# Nanobody variants against a Chitinophagaceae acetyltransferase

The target was an acetyltransferase from Chitinophagaceae.

Target sequence: MMIVPAIPADYKEITDVWQASVKATHHFLPADFTAQWRDQVETVFLPMVQLYCAKDEAGNIVGFVGVAEQKIEMLFLDPDSRGKGIGKQLTEFAIQTLQANAVDVNEQNEQAVGFYLKMGFKQVGRSEKDAQGNDYPILHLSL

Starting nanobody, numbered sequentially along the chain: DVQLQASGGGSVQAGGSLRLSCVASQNDRLLLYAGWYRQVPGSQRERVALIMGDSTSYAGSVEGRFTISRDNAKNSIYLQMNNLKPEDSAVYYCRAGPFRDYWGQGTQVTVSS

All structures and binding changes here were computed predictions, not laboratory measurements.

## Variant 1: S55->L/F99->Y

S55->L/F99->Y was predicted to be advantageous and became the incumbent. In CDR2, S55 had only grazed target Q40, whereas the larger, nonpolar leucine packed against helix residues W37 and Q40. In CDR3, F99 had rested on target F45, V49 and E73. Tyrosine, which adds a hydroxyl, hydrogen-bonded to the F45 backbone and packed against M48, V49, A68 and E73.

Elsewhere, binder Y33 gained a hydrogen bond to target Q132, and binder Y102 lost one to E69. This comparison could not divide the credit between the swaps.

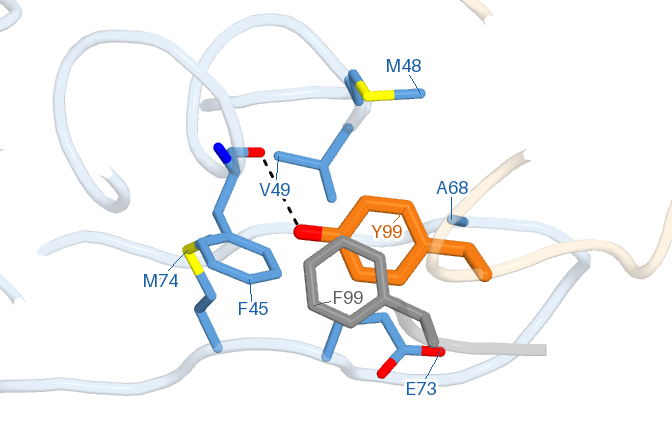
F99->Y beside target F45, M48, V49, A68 and E73, with the old side chain gray, the new one orange and target residues blue. The close-ups each come from a single predicted structure, whose polar contacts are dashed; only those that persist from model to model count as bonds in the text.

## Variant 2: D101->E

D101->E scored above the incumbent and replaced it. The swap lengthened an acidic CDR3 side chain, but neither version touched the target consistently, and binder Y33 lost its hydrogen bond to Q132. The contacts did not explain the gain.

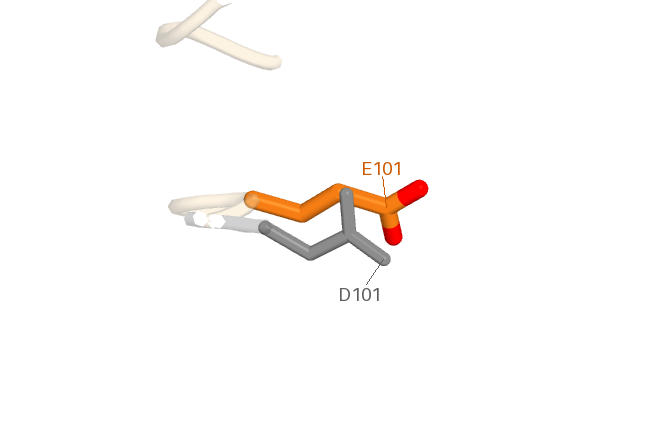
D101->E, with no target residue near enough to be drawn.

## Variant 3: Y99->F

Y99->F was predicted to be damaging. Phenylalanine still lay against target M48, V49 and E73, but lost the backbone hydrogen bond to F45 and the packing on F45 and A68. Since only the hydroxyl had been removed, that group probably helped anchor the ring. Y99 stayed.

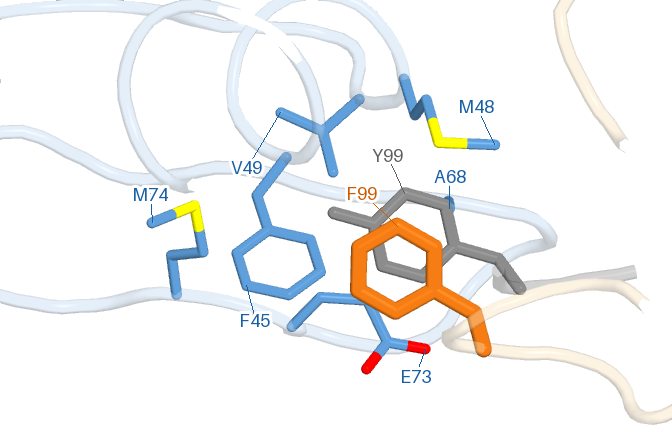
Y99->F among target F45, M48, V49, A68 and E73.

## Variant 4: L30->V/Y33->T

L30->V/Y33->T scored far below the incumbent. Both swaps shortened CDR1 side chains: L30 had brushed target M48, and Y33 had packed against F45. The variant had no reliable placement, so new contacts could not be read. Losing the aromatic ring was a plausible cause, though the valine may have contributed.

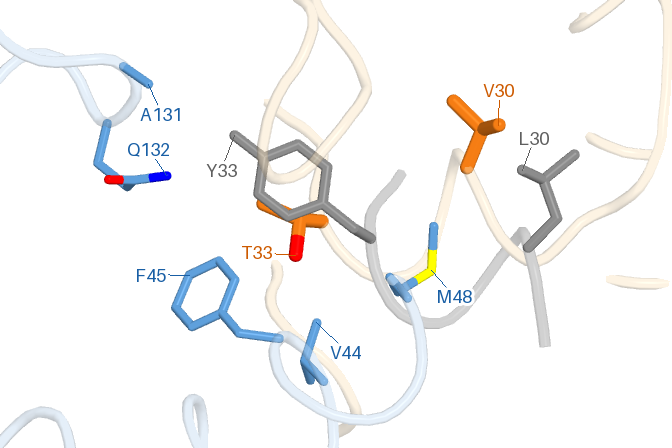
Y33->T and L30->V near target V44, F45, M48 and Q132.

## Variant 5: Y33->I/L55->S

Y33->I/L55->S was predicted to be severely damaging, and its binding mode was left uncertain. Isoleucine remained hydrophobic but lacked the flat ring that had met target F45. Serine took away the leucine that had covered W37 and Q40. Either loss could have unsettled the interface.

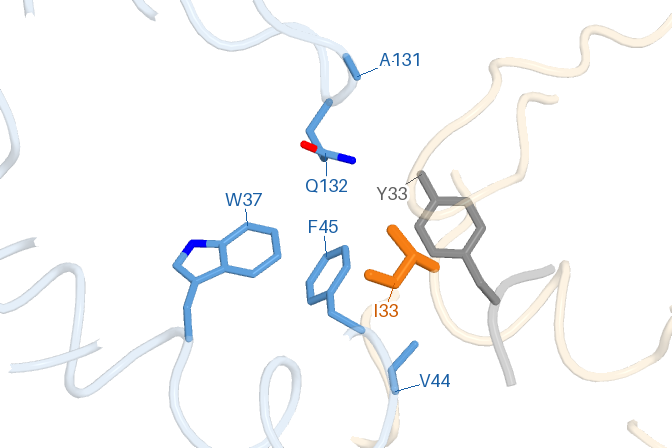
Y33->I near target W37, V44, F45 and Q132.

## Variant 6: L32->K/P98->N

With L32->K/P98->N, the design scored below the incumbent. The nanobody also docked differently. In CDR1, L32 had lightly touched target T43 and V44, while lysine found no stable partner. In CDR3, P98 had packed against F45 and M48, while asparagine merely skimmed W37 and Q40. Polar side chains seemed a poor match for this largely nonpolar patch, although neither swap was tested alone.

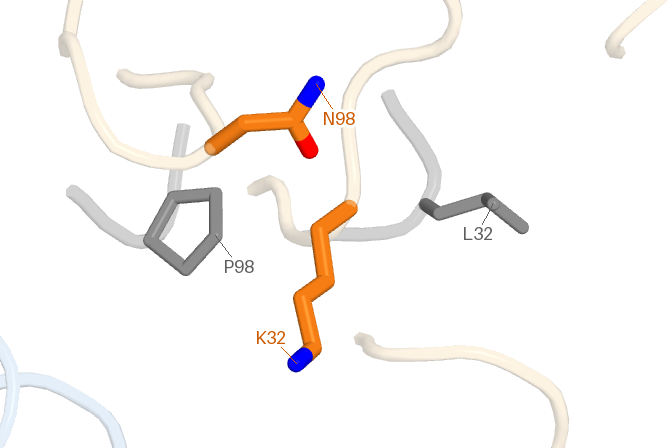
P98->N and L32->K, with the old binder laid onto the new pose and no target residue close enough to draw.

## Variant 7: L30->I/G53->S

L30->I/G53->S fell far below the incumbent in score and gave no dependable pose. L30 had been in slight contact with target M48, and CDR2 residue G53 with V44. Glycine permits close approach and unusual backbone angles, so serine might have crowded the helix or strained the loop. Isoleucine's branching could also have disturbed CDR1.

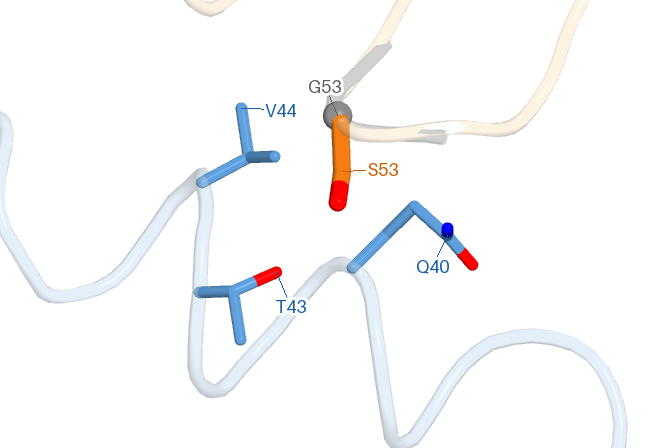
G53->S near target Q40, T43 and V44, with the variant laid onto the earlier design's pose.

## Variant 8: L32->M/G53->R

The prediction for L32->M/G53->R was heavily damaging, with no convincing docked arrangement. L32 had sat at the edge of target T43 and V44, and G53 just reached V44. Methionine preserved nonpolar character, while arginine brought bulk and charge. A lack of room at binder position 53 would fit both swaps tried there, but each had a companion.

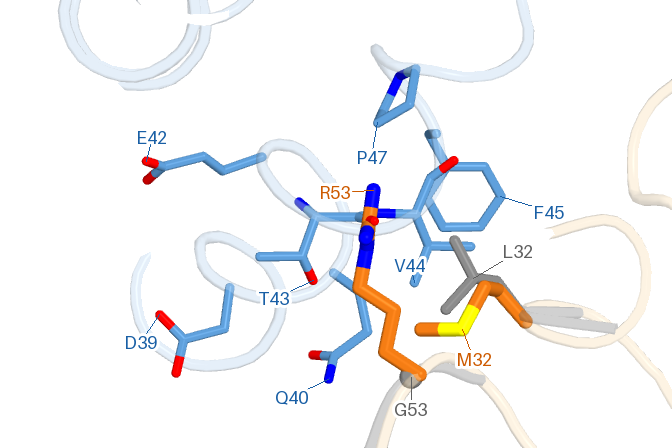
G53->R and L32->M near target Q40, T43, V44 and F45, with the variant laid onto the earlier design's pose.

## Variant 9: Y99->K

Y99->K on its own scored far below the incumbent, and the complex could not be modelled with confidence. Tyrosine had hydrogen-bonded to the target's F45 backbone and packed among F45, M48, V49, A68 and E73. Despite the acidic E73 nearby, a flexible, positively charged chain apparently could not replace a ring in these mostly hydrophobic surroundings.

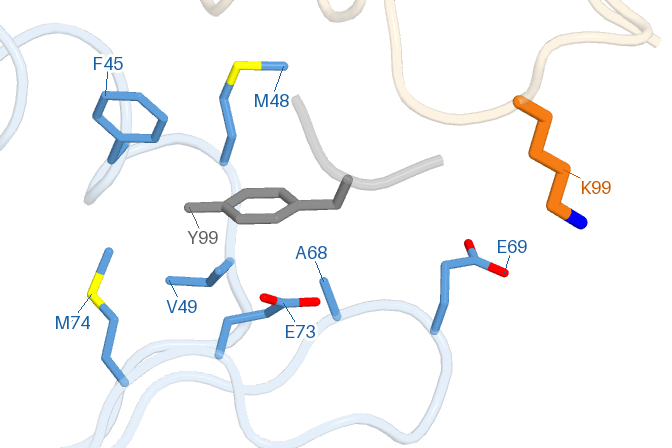
Y99->K near target F45, M48, V49 and E73, with the variant laid onto the earlier design's pose.

## Variant 10: Y33->E/P98->A

Y33->E/P98->A was predicted to be very damaging and left the pose unresolved. Both original residues had packed against target F45, and P98 also against M48. Glutamate put a charge in place of an aromatic ring, while alanine gave up proline's rigidity and some of its surface. Together they probably left F45 poorly covered.

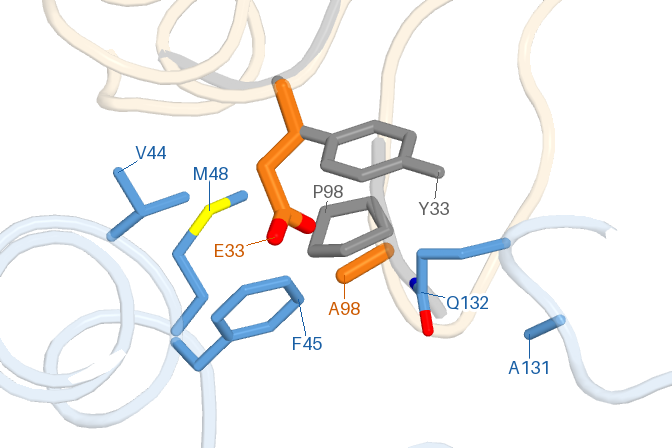
Y33->E and P98->A near target F45, M48 and Q132, with the variant laid onto the earlier design's pose.

## Variant 11: L32->T/Y99->W

L32->T/Y99->W scored below the incumbent. Threonine packed against target V44, which leucine had only brushed. Tryptophan kept tyrosine's packing partners and the hydrogen bond to the F45 backbone, and also reached M74. Binder R100 gained a salt bridge to E69. These richer contacts did not account for the decline, and neither swap could be singled out.

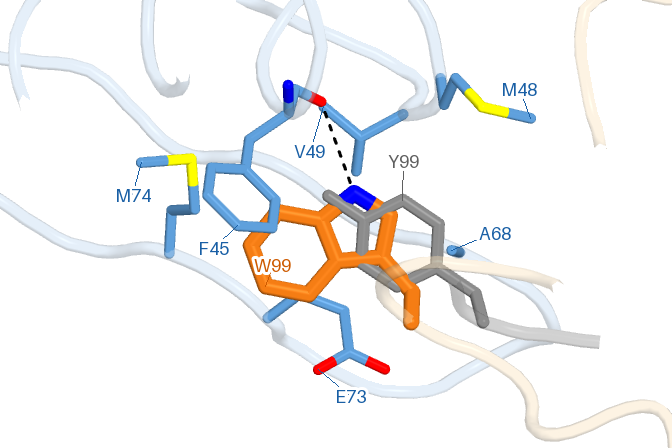
Y99->W among target F45, M48, V49, A68, E73 and M74.

## Variant 12: R29->K/M52->I

R29->K/M52->I was predicted to be advantageous, and the variant took over as incumbent. In CDR1, R29 had packed against target P47 and hydrogen-bonded to its backbone, whereas lysine only grazed P47 and M48. In CDR2, M52 had leaned on W37, while the branched isoleucine met W37, Q40, V44 and F45.

Binder L32 also gained packing on M48, and Y33 recovered its hydrogen bond to Q132. Broader coverage of the helix by I52 was a plausible explanation, but that swap was not isolated.

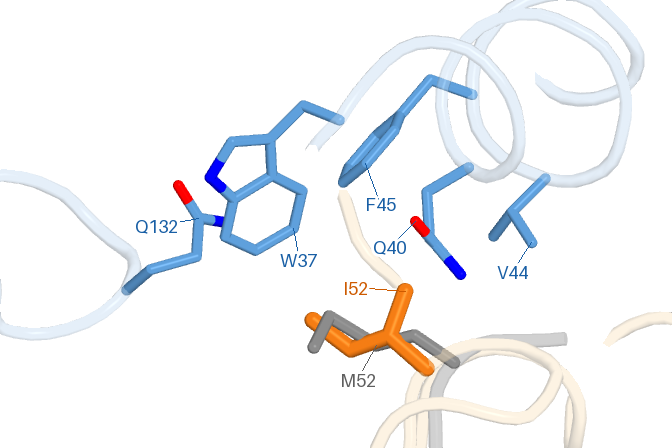
M52->I beside target W37, Q40, V44, F45 and Q132.

## Variant 13: Y99->F

In the new background, Y99->F scored below the incumbent. Phenylalanine kept the packing against target M48, V49, A68 and E73 and added F45, but could not hydrogen-bond to the F45 backbone. With the packing preserved, this pointed more directly than variant 3 to the value of that bond.

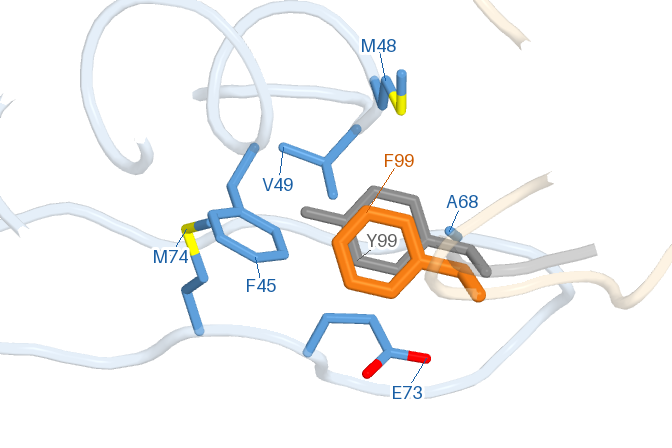
Y99->F next to target F45, M48, V49, A68 and E73.

## Variant 14: Y33->I/I52->Y

For Y33->I/I52->Y, the predicted damage was large, and no trustworthy pose emerged. Isoleucine at 33 removed the ring that met target F45 and the hydroxyl able to bond with Q132. Tyrosine at 52 may have been too bulky for the space isoleucine had filled against W37, Q40, V44 and F45.

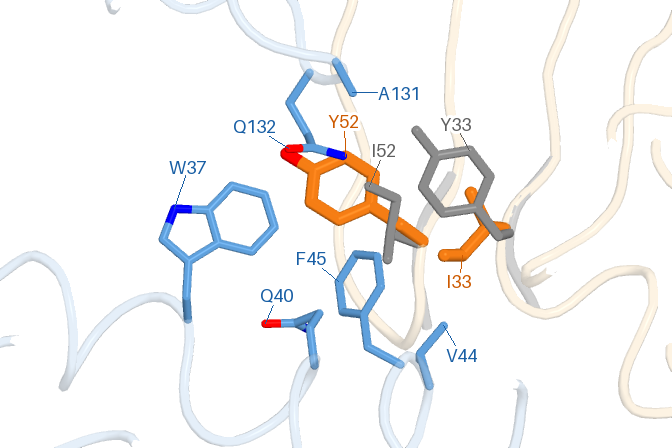
I52->Y and Y33->I near target W37, V44, F45 and Q132, with the variant laid onto the earlier design's pose.

## Variant 15: L30->I/Y99->G

L30->I/Y99->G scored far below the incumbent, with its placement on the target in doubt. L30 had made only marginal contact with target M48. Glycine erased the side chain that had bonded to the F45 backbone and packed against M48, V49, A68 and E73. That was the likelier cause, although every variant altering L30 had also fared badly.

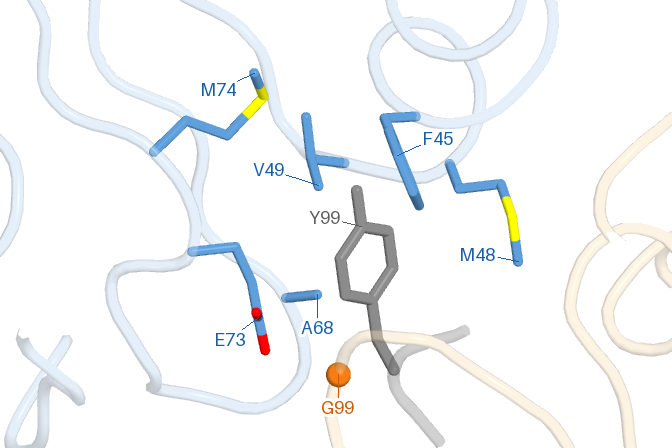
Y99->G near target F45, M48, V49, A68 and E73.

## The final design and what the target favored

The best design was variant 12, carrying R29->K/M52->I/S55->L/F99->Y/D101->E. It scored far above the starting nanobody, and its predicted interface was moderately confident.

Final sequence: DVQLQASGGGSVQAGGSLRLSCVASQNDKLLLYAGWYRQVPGSQRERVALIIGDLTSYAGSVEGRFTISRDNAKNSIYLQMNNLKPEDSAVYYCRAGPYREYWGQGTQVTVSS

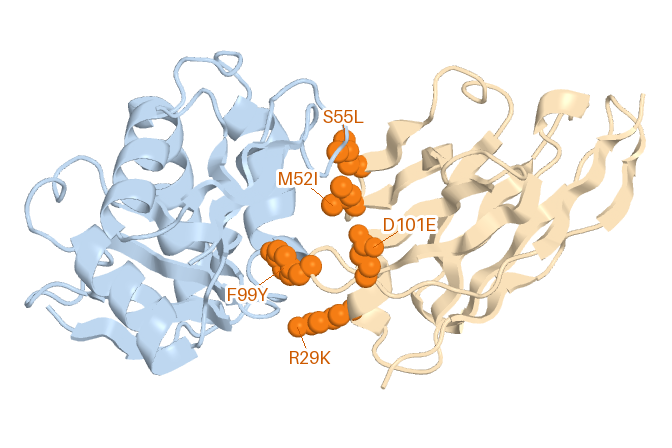
The final complex, with the target pale blue, the binder pale orange and side chains that differ from the start as orange spheres.

The predictions favored nonpolar coverage of target W37, Q40, V44, F45 and M48. Aliphatic I52 and L55 lay along the helix, L32 met V44 and M48, and compact P98 covered F45 and M48. At the margins, binder R100 packed against E69, and binder framework residue R47 packed against Q132 and hydrogen-bonded to its backbone.

The clearest preference was for tyrosine at binder position 99, combining a ring against target M48, V49, A68 and E73 with a hydrogen bond to the F45 backbone. Tyrosine also appeared to suit position 33, where it reached F45 and Q132, though it was only replaced alongside other swaps.

The predictions argued against phenylalanine and especially lysine at 99. More tentatively, since the swaps were paired, they discouraged tryptophan or glycine at 99, removing the ring at 33, enlarging G53, placing a bulky aromatic at 52, and altering L30, L32 or P98.